# Design review: a nanobody against an anti-sigma factor antagonist

The target is an anti-sigma factor antagonist, a type of protein that helps regulate bacterial transcription.

Target sequence: MISHLTQGSLCAHYKGRKMLAEIRQREGIIVIRPTGRMIGAANAELRQQITEELEEHFEAPKVLFNLEAVTRMDSSGLGTLVSAHVTTSRKGGRTALVNAGAHIRNLLVLGRLMTVFETYETEDEAVLAMTAE

Starting nanobody: QVQLQESGGGLVQAGGSLRLSCAASGSTFGIDRMGWYRQAPGKEREFVATIWRDGSAGYADSVKGRFTISRDNAKNTVYLQMNSLKPEDTAVYYCAVVVPLDSGGYYYGRYWGQGTQVTVSS

Backbone model:
Amino acid sequence: MISHLTQGSLCAHYKGRKMLAEIRQREGIIVIRPTGRMIGAANAELRQQITEELEEHFEAPKVLFNLEAVTRMDSSGLGTLVSAHVTTSRKGGRTALVNAGAHIRNLLVLGRLMTVFETYETEDEAVLAMTAE
Amino acid sequence: QVQLQESGGGLVQAGGSLRLSCAASGSTFGIDRMGWYRQAPGKEREFVATIWRDGSAGYADSVKGRFTISRDNAKNTVYLQMNSLKPEDTAVYYCAVVVPLDSGGYYYGRYWGQGTQVTVSS
């Protein structure tokens, strides 16, 4: 929930000490792990967080969403993933999902997005696939 | 904690130039990258430029060719040289830095300055 700048604010545990997504790097892959509900207005700050991270990467970024901690998602949450994919693709990169539960896969089907994202069952599997090239 | 101090904002006529500075202090070991964002009234904060530790830099399309980012790693300071300023560049400019939070370099924190006003009059 950090959306406002204060000198020295730490975005990993936002102002108010709750993180919207954990962002880390693994073998040159930007791993984004959202936690909780990706629904409605809660997505605004998450989308901003993700956008800012991705804007700073210029050359073919490899982005992996680990959705293991996402408890609920609606079309707004799906839009957040699509926005990240569009940004990444403009830079020549690739976007993958891991640990997408049945509810998220169902949203991908309903949104006609099953072919937009690479999907894997585990983070290890995704990392292996994304670093093989 | 990292503390950021921006300076260099002000009022300038269209076609003019300004140079912004941002000095980082505190827990600044291993700053991964430093950058600038801006926010005009009623708009969302937008990316302007970033520069990585190795000196590689990137820019938003709207500022390419007019703005130049640079950094002094010894002083943990980032600069934004803004030339050929236009009224649409009017905004509060925010410094941002990204630092590792752990010794393995797995987790990163982002810190923001309080902002400096840039006003470009026509």

The site on the target spans an acidic helix (Q48, E52, E53, E55, E56), the following loop (H57, F58), a strand (E22 to Q25) and loop residue Y14. Numbering is sequential along each chain, not by an antibody scheme. All structures and binding outcomes here are computational predictions, and none comes from an assay.

Each candidate makes substitutions in the running best, initially the starting nanobody, and these are carried forward only if predicted binding improves.

## 1. F29S, W52R, Y107S

With F29S, W52R and Y107S, the binder is predicted to bind about equally well. In CDR2, R52 still lies against target F58 but loses the tryptophan's contacts with H57 and the E56 backbone. In CDR3, S107 trades packing against target E22 and R24 for a hydrogen bond to E22. Position 29 makes no steady contact. As the pose shifts, binder Y108 gains a backbone hydrogen bond to target I23, and binder R45 loses one to target Q48.

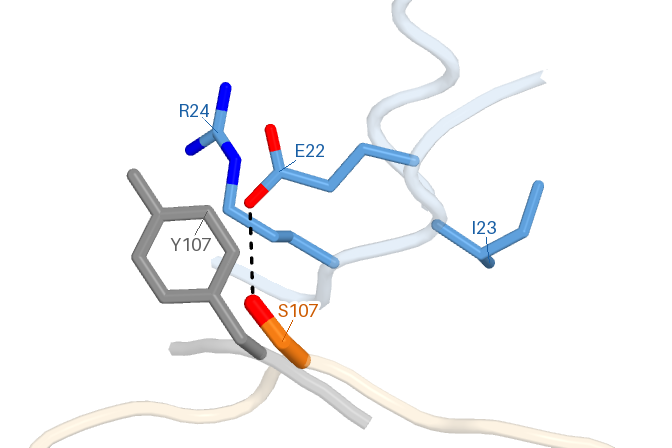
Y107S beside target E22, I23 and R24, with the old side chain gray, the new one orange and target residues blue. Each close-up shows one of several predicted models, with close polar atoms joined by dashes; the text follows the consensus of the predictions, so the two can differ.

## 2. T50V, W52F, G109N

T50V, W52F and G109N leave modelled binding essentially unchanged. Both CDR2 positions lose target F58, with V50 keeping only target E56 and F52 only H57. In CDR3, N109 grazes target G8 to L10. The contacts do not show why the losses cost so little.

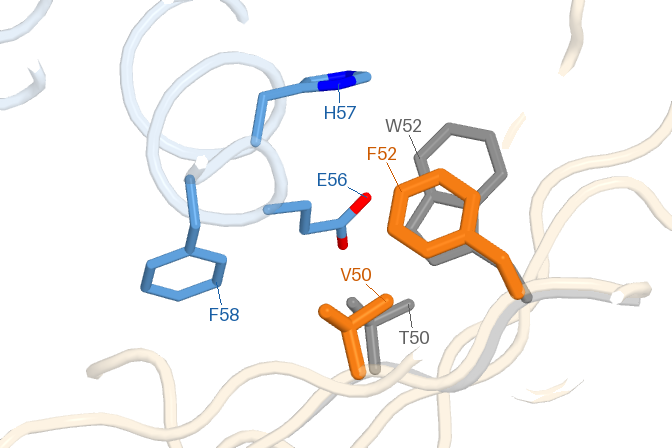
W52F and T50V beside target E56, H57 and F58.

## 3. W52R, G58K, Y107E

The W52R, G58K, Y107E candidate's predicted grip is far looser than before, and it has no reliable pose. Two positive charges arrive near target F58, and a glutamate replaces the ring beside target E22. Repulsion from E22 is plausible, but no substitution can be singled out.

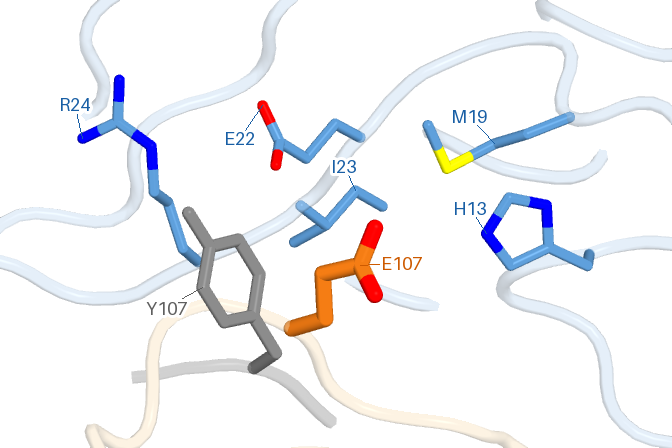
Y107E, laid onto the earlier pose, with target H13, M19 and E22 to R24.

## 4. T50F, R110Y

T50F and R110Y leave the computed hold far looser than that of the running best. No dependable pose emerges. Tyrosine cannot replace the salt bridges from CDR3's R110 to target E53 and E56, and phenylalanine may be too bulky where T50 meets target E56 and F58.

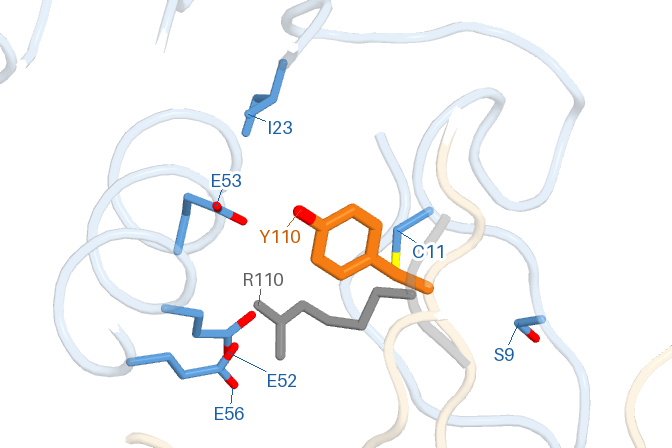
R110Y, laid onto the earlier pose, with target residues including E52, E53 and E56.

## 5. G58K, Y107E, G109L

The G58K, Y107E, G109L candidate is expected to bind far more weakly than the running best, and its placement is uncertain. It shares G58K and Y107E with candidate 3 while keeping W52. That suggests crowding near target F58 or repulsion from target E22, without separating the two.

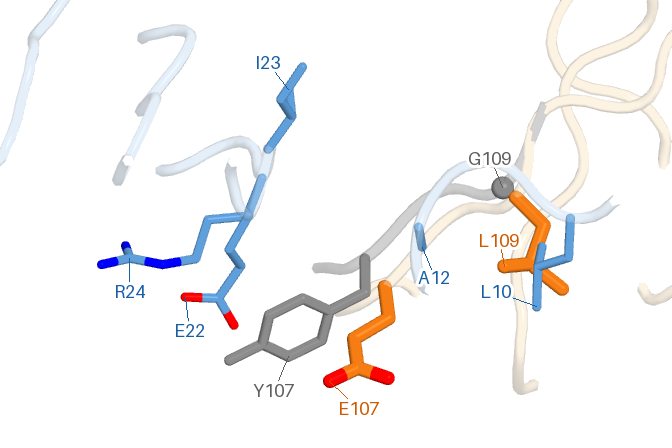
Y107E and G109L, laid onto the earlier pose, with target L10, A12 and E22 to R24.

## 6. R33W, A57H, L101Q

For predicted binding, R33W, A57H and L101Q together are very harmful, leaving no trustworthy pose. In the running best, CDR1's R33 forms salt bridges with target E53 and E56, A57 skims target F58, and L101 rests on target L10. Losing the salt bridges is the likeliest cause, though it is not isolated here.

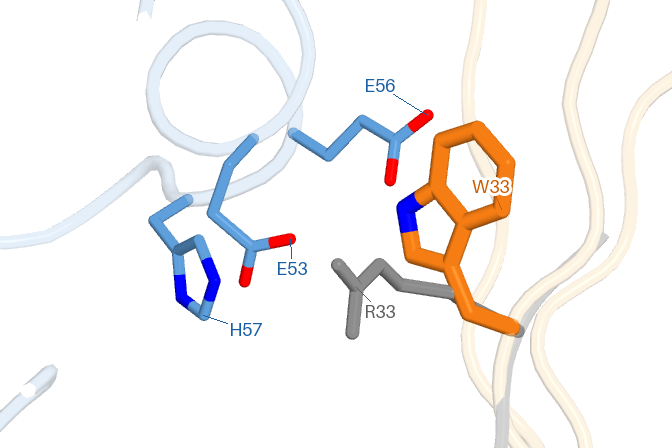
R33W, laid onto the earlier pose, with target E53, E56 and H57.

## 7. R33S, R110Y, Y111M

If R33S, R110Y and Y111M are made, the binder is predicted to bind far worse. The complex cannot be modelled with confidence. Both arginines that pair with target E53 and E56 are gone, which probably matters more than Y111's faint contact with target G8.

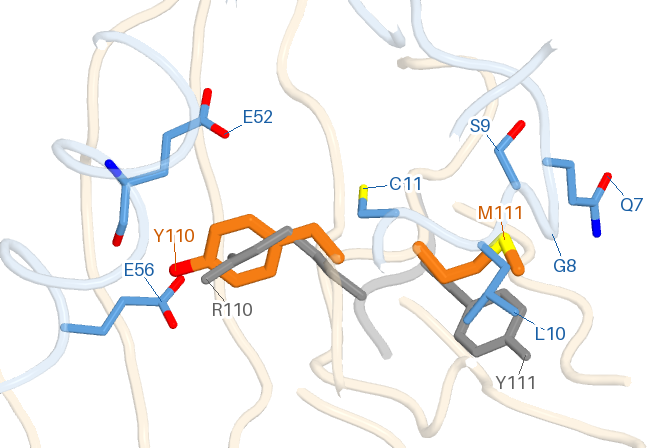
R110Y and Y111M, laid onto the earlier pose, with target Q7 to C11, E52 and E56.

## 8. R110F

R110F alone greatly weakens predicted binding, and no clear pose remains. Phenylalanine is large but offers target E53 and E56 neither charge nor hydrogen bonds. The remaining arginine at binder position 33 apparently cannot compensate.

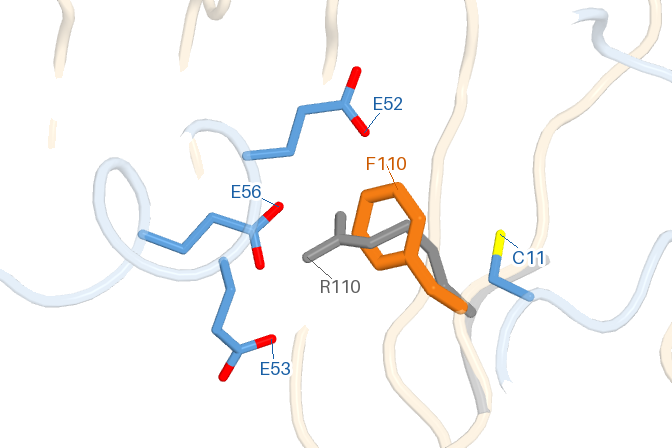
R110F, laid onto the earlier pose, with target C11, E52, E53 and E56.

## 9. R33Q

The R33Q candidate's modelled grip is far looser than before, with no settled placement. Glutamine can donate hydrogen bonds but cannot form salt bridges with target E53 and E56. Together with candidate 8, this suggests that the acidic pair needs both arginines.

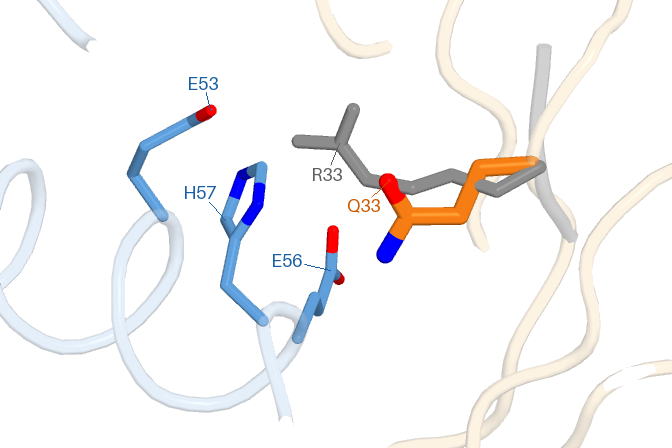
R33Q, laid onto the earlier pose, with target E53, E56 and H57.

## 10. W52R

W52R leaves the predicted hold looser than that of the running best. In a shifted pose, arginine keeps target F58 but gives up the packing against H57 and the hydrogen bond to the E56 backbone. An aromatic ring seems to suit this loop better than extra charge. Candidate 1 includes W52R at no net cost, so its other substitutions may compensate.

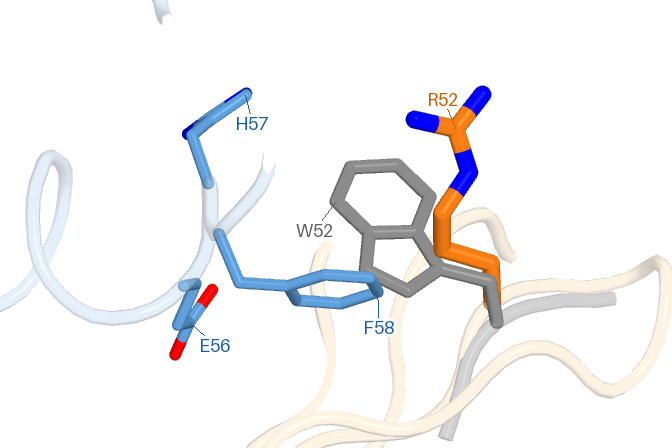
W52R beside target E56, H57 and F58.

## 11. T50M, G58L

The T50M, G58L candidate is expected to show far weaker binding than the running best, and its pose is unresolved. Both substitutions enlarge small CDR2 residues next to target F58. Crowding would fit candidates 2 and 4, which carry valine and phenylalanine at position 50, but neither substitution is tested alone.

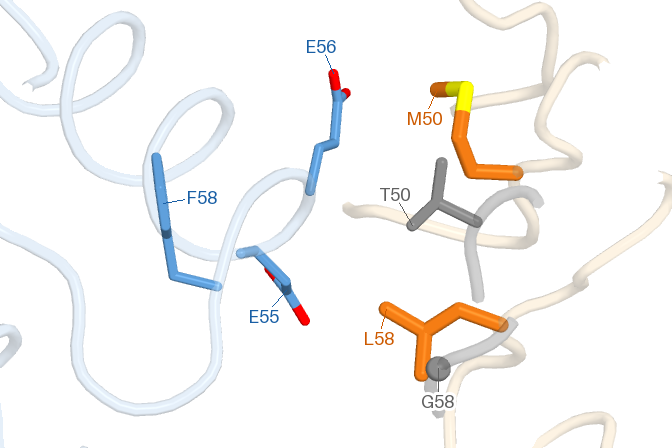
T50M and G58L, laid onto the earlier pose, with target E55, E56 and F58.

## 12. R33S, R110P

For computed binding, R33S with R110P is severely harmful. No reliable pose is found. Neither new residue can form a salt bridge with target E53 or E56, and proline may also distort CDR3.

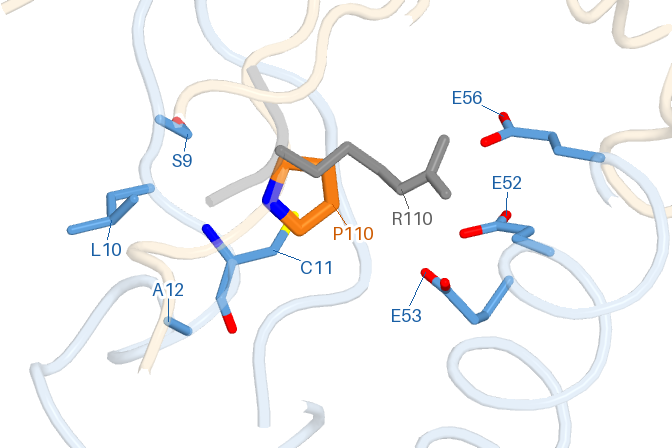
R110P, laid onto the earlier pose, with target S9 to A12, E52, E53 and E56.

## 13. S56R

If S56R is made, the binder is predicted to bind about as well as before. This CDR2 serine has no steady contact, and arginine only brushes target F58, finding no acidic partner. The pose shifts and binder R45 loses its hydrogen bond to target Q48, at little apparent cost.

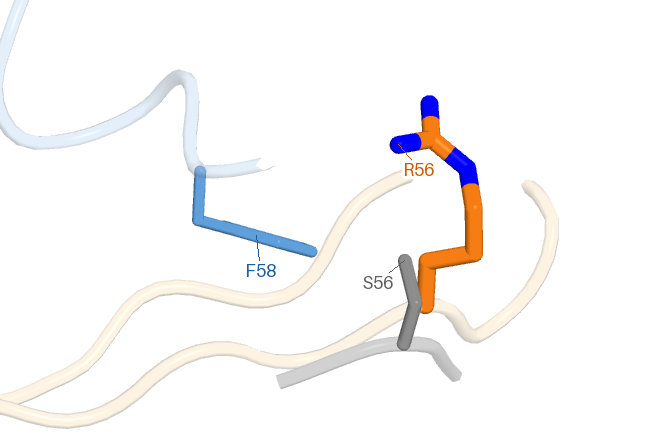
S56R beside target F58.

## 14. R33K, Y107F

R33K with Y107F sharply weakens modelled binding and leaves the placement in doubt. F107 retains the ring that lies against target E22 and R24, so suspicion falls on K33, although it is not isolated. Lysine keeps the charge but may lack the reach and branched head needed to engage both target E53 and E56.

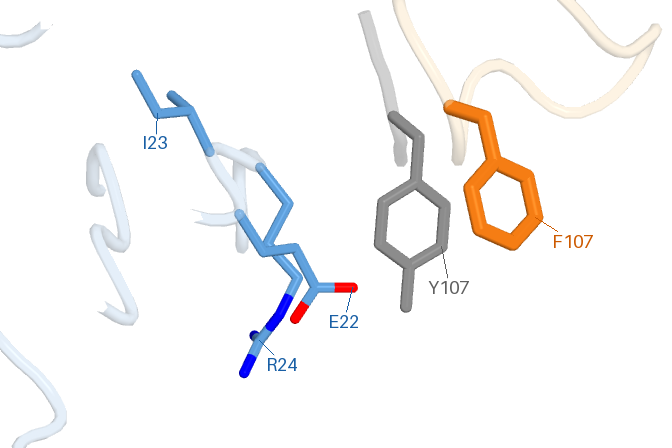
Y107F, laid onto the earlier pose, with target E22, I23 and R24.

## 15. Y108N, G109L

The Y108N, G109L candidate's predicted grip is tighter than before, and it becomes the running best. Packing at CDR3 position 108 moves from target Q25 to I23, while L109 makes no steady contact. The shifted pose loses three binder-to-target contacts: R45 to Q48, Y106 to Q25 and Y107 to R24. These changes do not explain the gain, though replacing glycine might stiffen the loop.

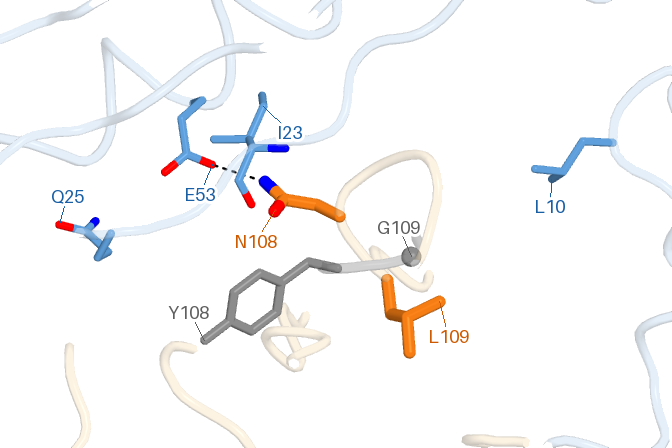
Y108N and G109L beside target L10, I23, Q25 and E53.

## 16. L101A

L101A leaves the computed hold tighter than that of the running best, and is carried forward with N108 and L109. By now this CDR3 leucine only grazes target I2, and alanine makes no steady contact. The pose shifts, so trimming a little-used side chain may let the loop settle better.

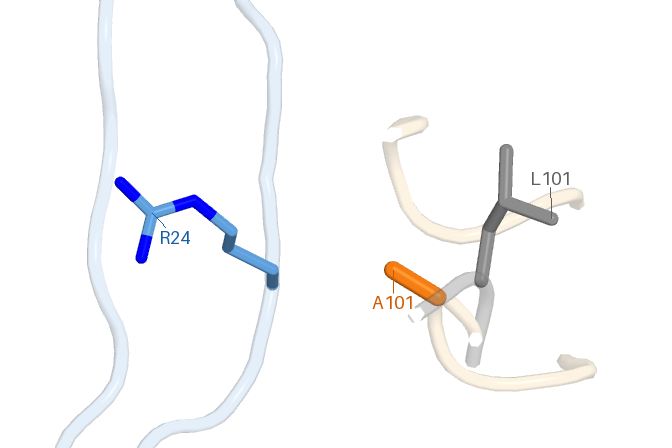
L101A with target R24, the old binder laid onto the new pose.

## 17. G58Y, Y107M, R110G

The G58Y, Y107M, R110G candidate is expected to bind far more weakly than the running best and cannot be placed reliably. It adds bulk near target F58, changes the side chain against target E22 and removes R110's salt bridges to target E53 and E56. Candidate 8 suggests that the last loss could be enough.

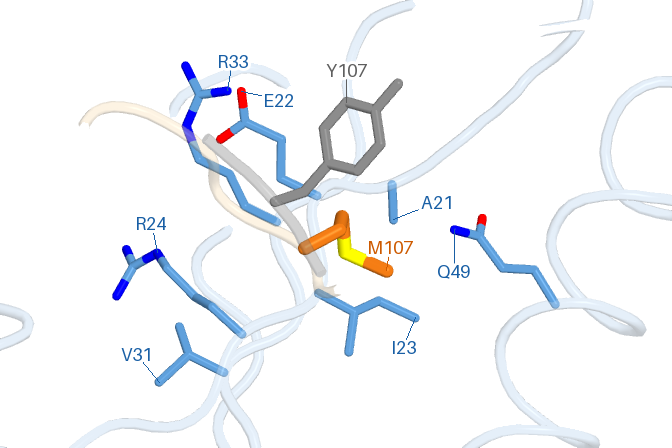
Y107M, laid onto the earlier pose, with target residues including A21 to R24.

## 18. W52Y, Y107V, N108M

For predicted binding, W52Y, Y107V and N108M together are beneficial, and all are kept. Y52 preserves the hydrogen bond to the target E56 backbone and adds one to H57, in place of tryptophan's packing. V107 lies against target R24 as well as E22. M108 keeps the backbone pairing with target I23 that N108 has acquired by this stage, and rests against target Q25 instead of hydrogen bonding to it. In the shifted pose, binder F47 reaches target F58, and binder Y106 again pairs with the target Q25 backbone. The credit belongs to the set.

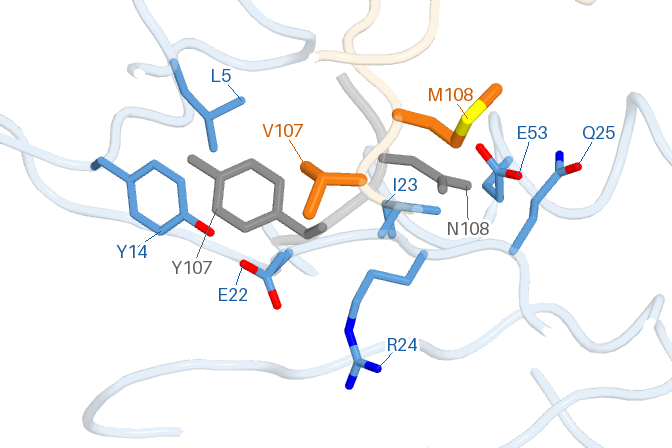
Y107V and N108M with target residues including Y14 and E22 to Q25.

## The final design and what the target favors

Candidate 18 is the best overall, with far stronger predicted binding than the start and a confidently modelled interface. Relative to the start, it carries W52Y, L101A, Y107V, Y108M and G109L.

Final sequence: QVQLQESGGGLVQAGGSLRLSCAASGSTFGIDRMGWYRQAPGKEREFVATIYRDGSAGYADSVKGRFTISRDNAKNTVYLQMNSLKPEDTAVYYCAVVVPADSGGYVMLRYWGQGTQVTVSS

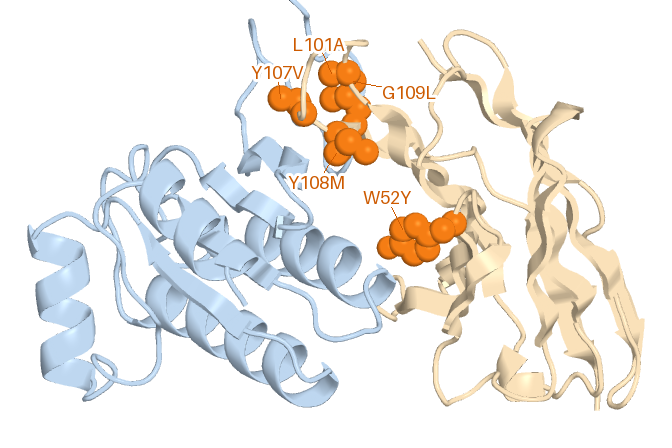
The final complex, with the target pale blue, the binder pale orange and side chains that differ from the start as orange spheres.

Above all, the predictions favor arginine at binder positions 33 and 110, both paired with target E53 and E56. Every candidate that replaces either fares far worse, including the one with lysine. Framework residues Y37, R45, F47 and W112 cover the same helix, but no substitution tests them.

In CDR2, the predictions favor an aromatic residue at 52, with hydrogen-bonding tyrosine in the best design, and small residues at 50 and 58. In CDR3, they favor backbone pairing of 106 and 108 with the target strand, uncharged packing side chains at 107 and 108, and alanine over leucine at 101. The changes to avoid are loss of either arginine, W52R on its own and, on evidence from combined substitutions only, bulk at 50 or 58 and a negative charge at 107.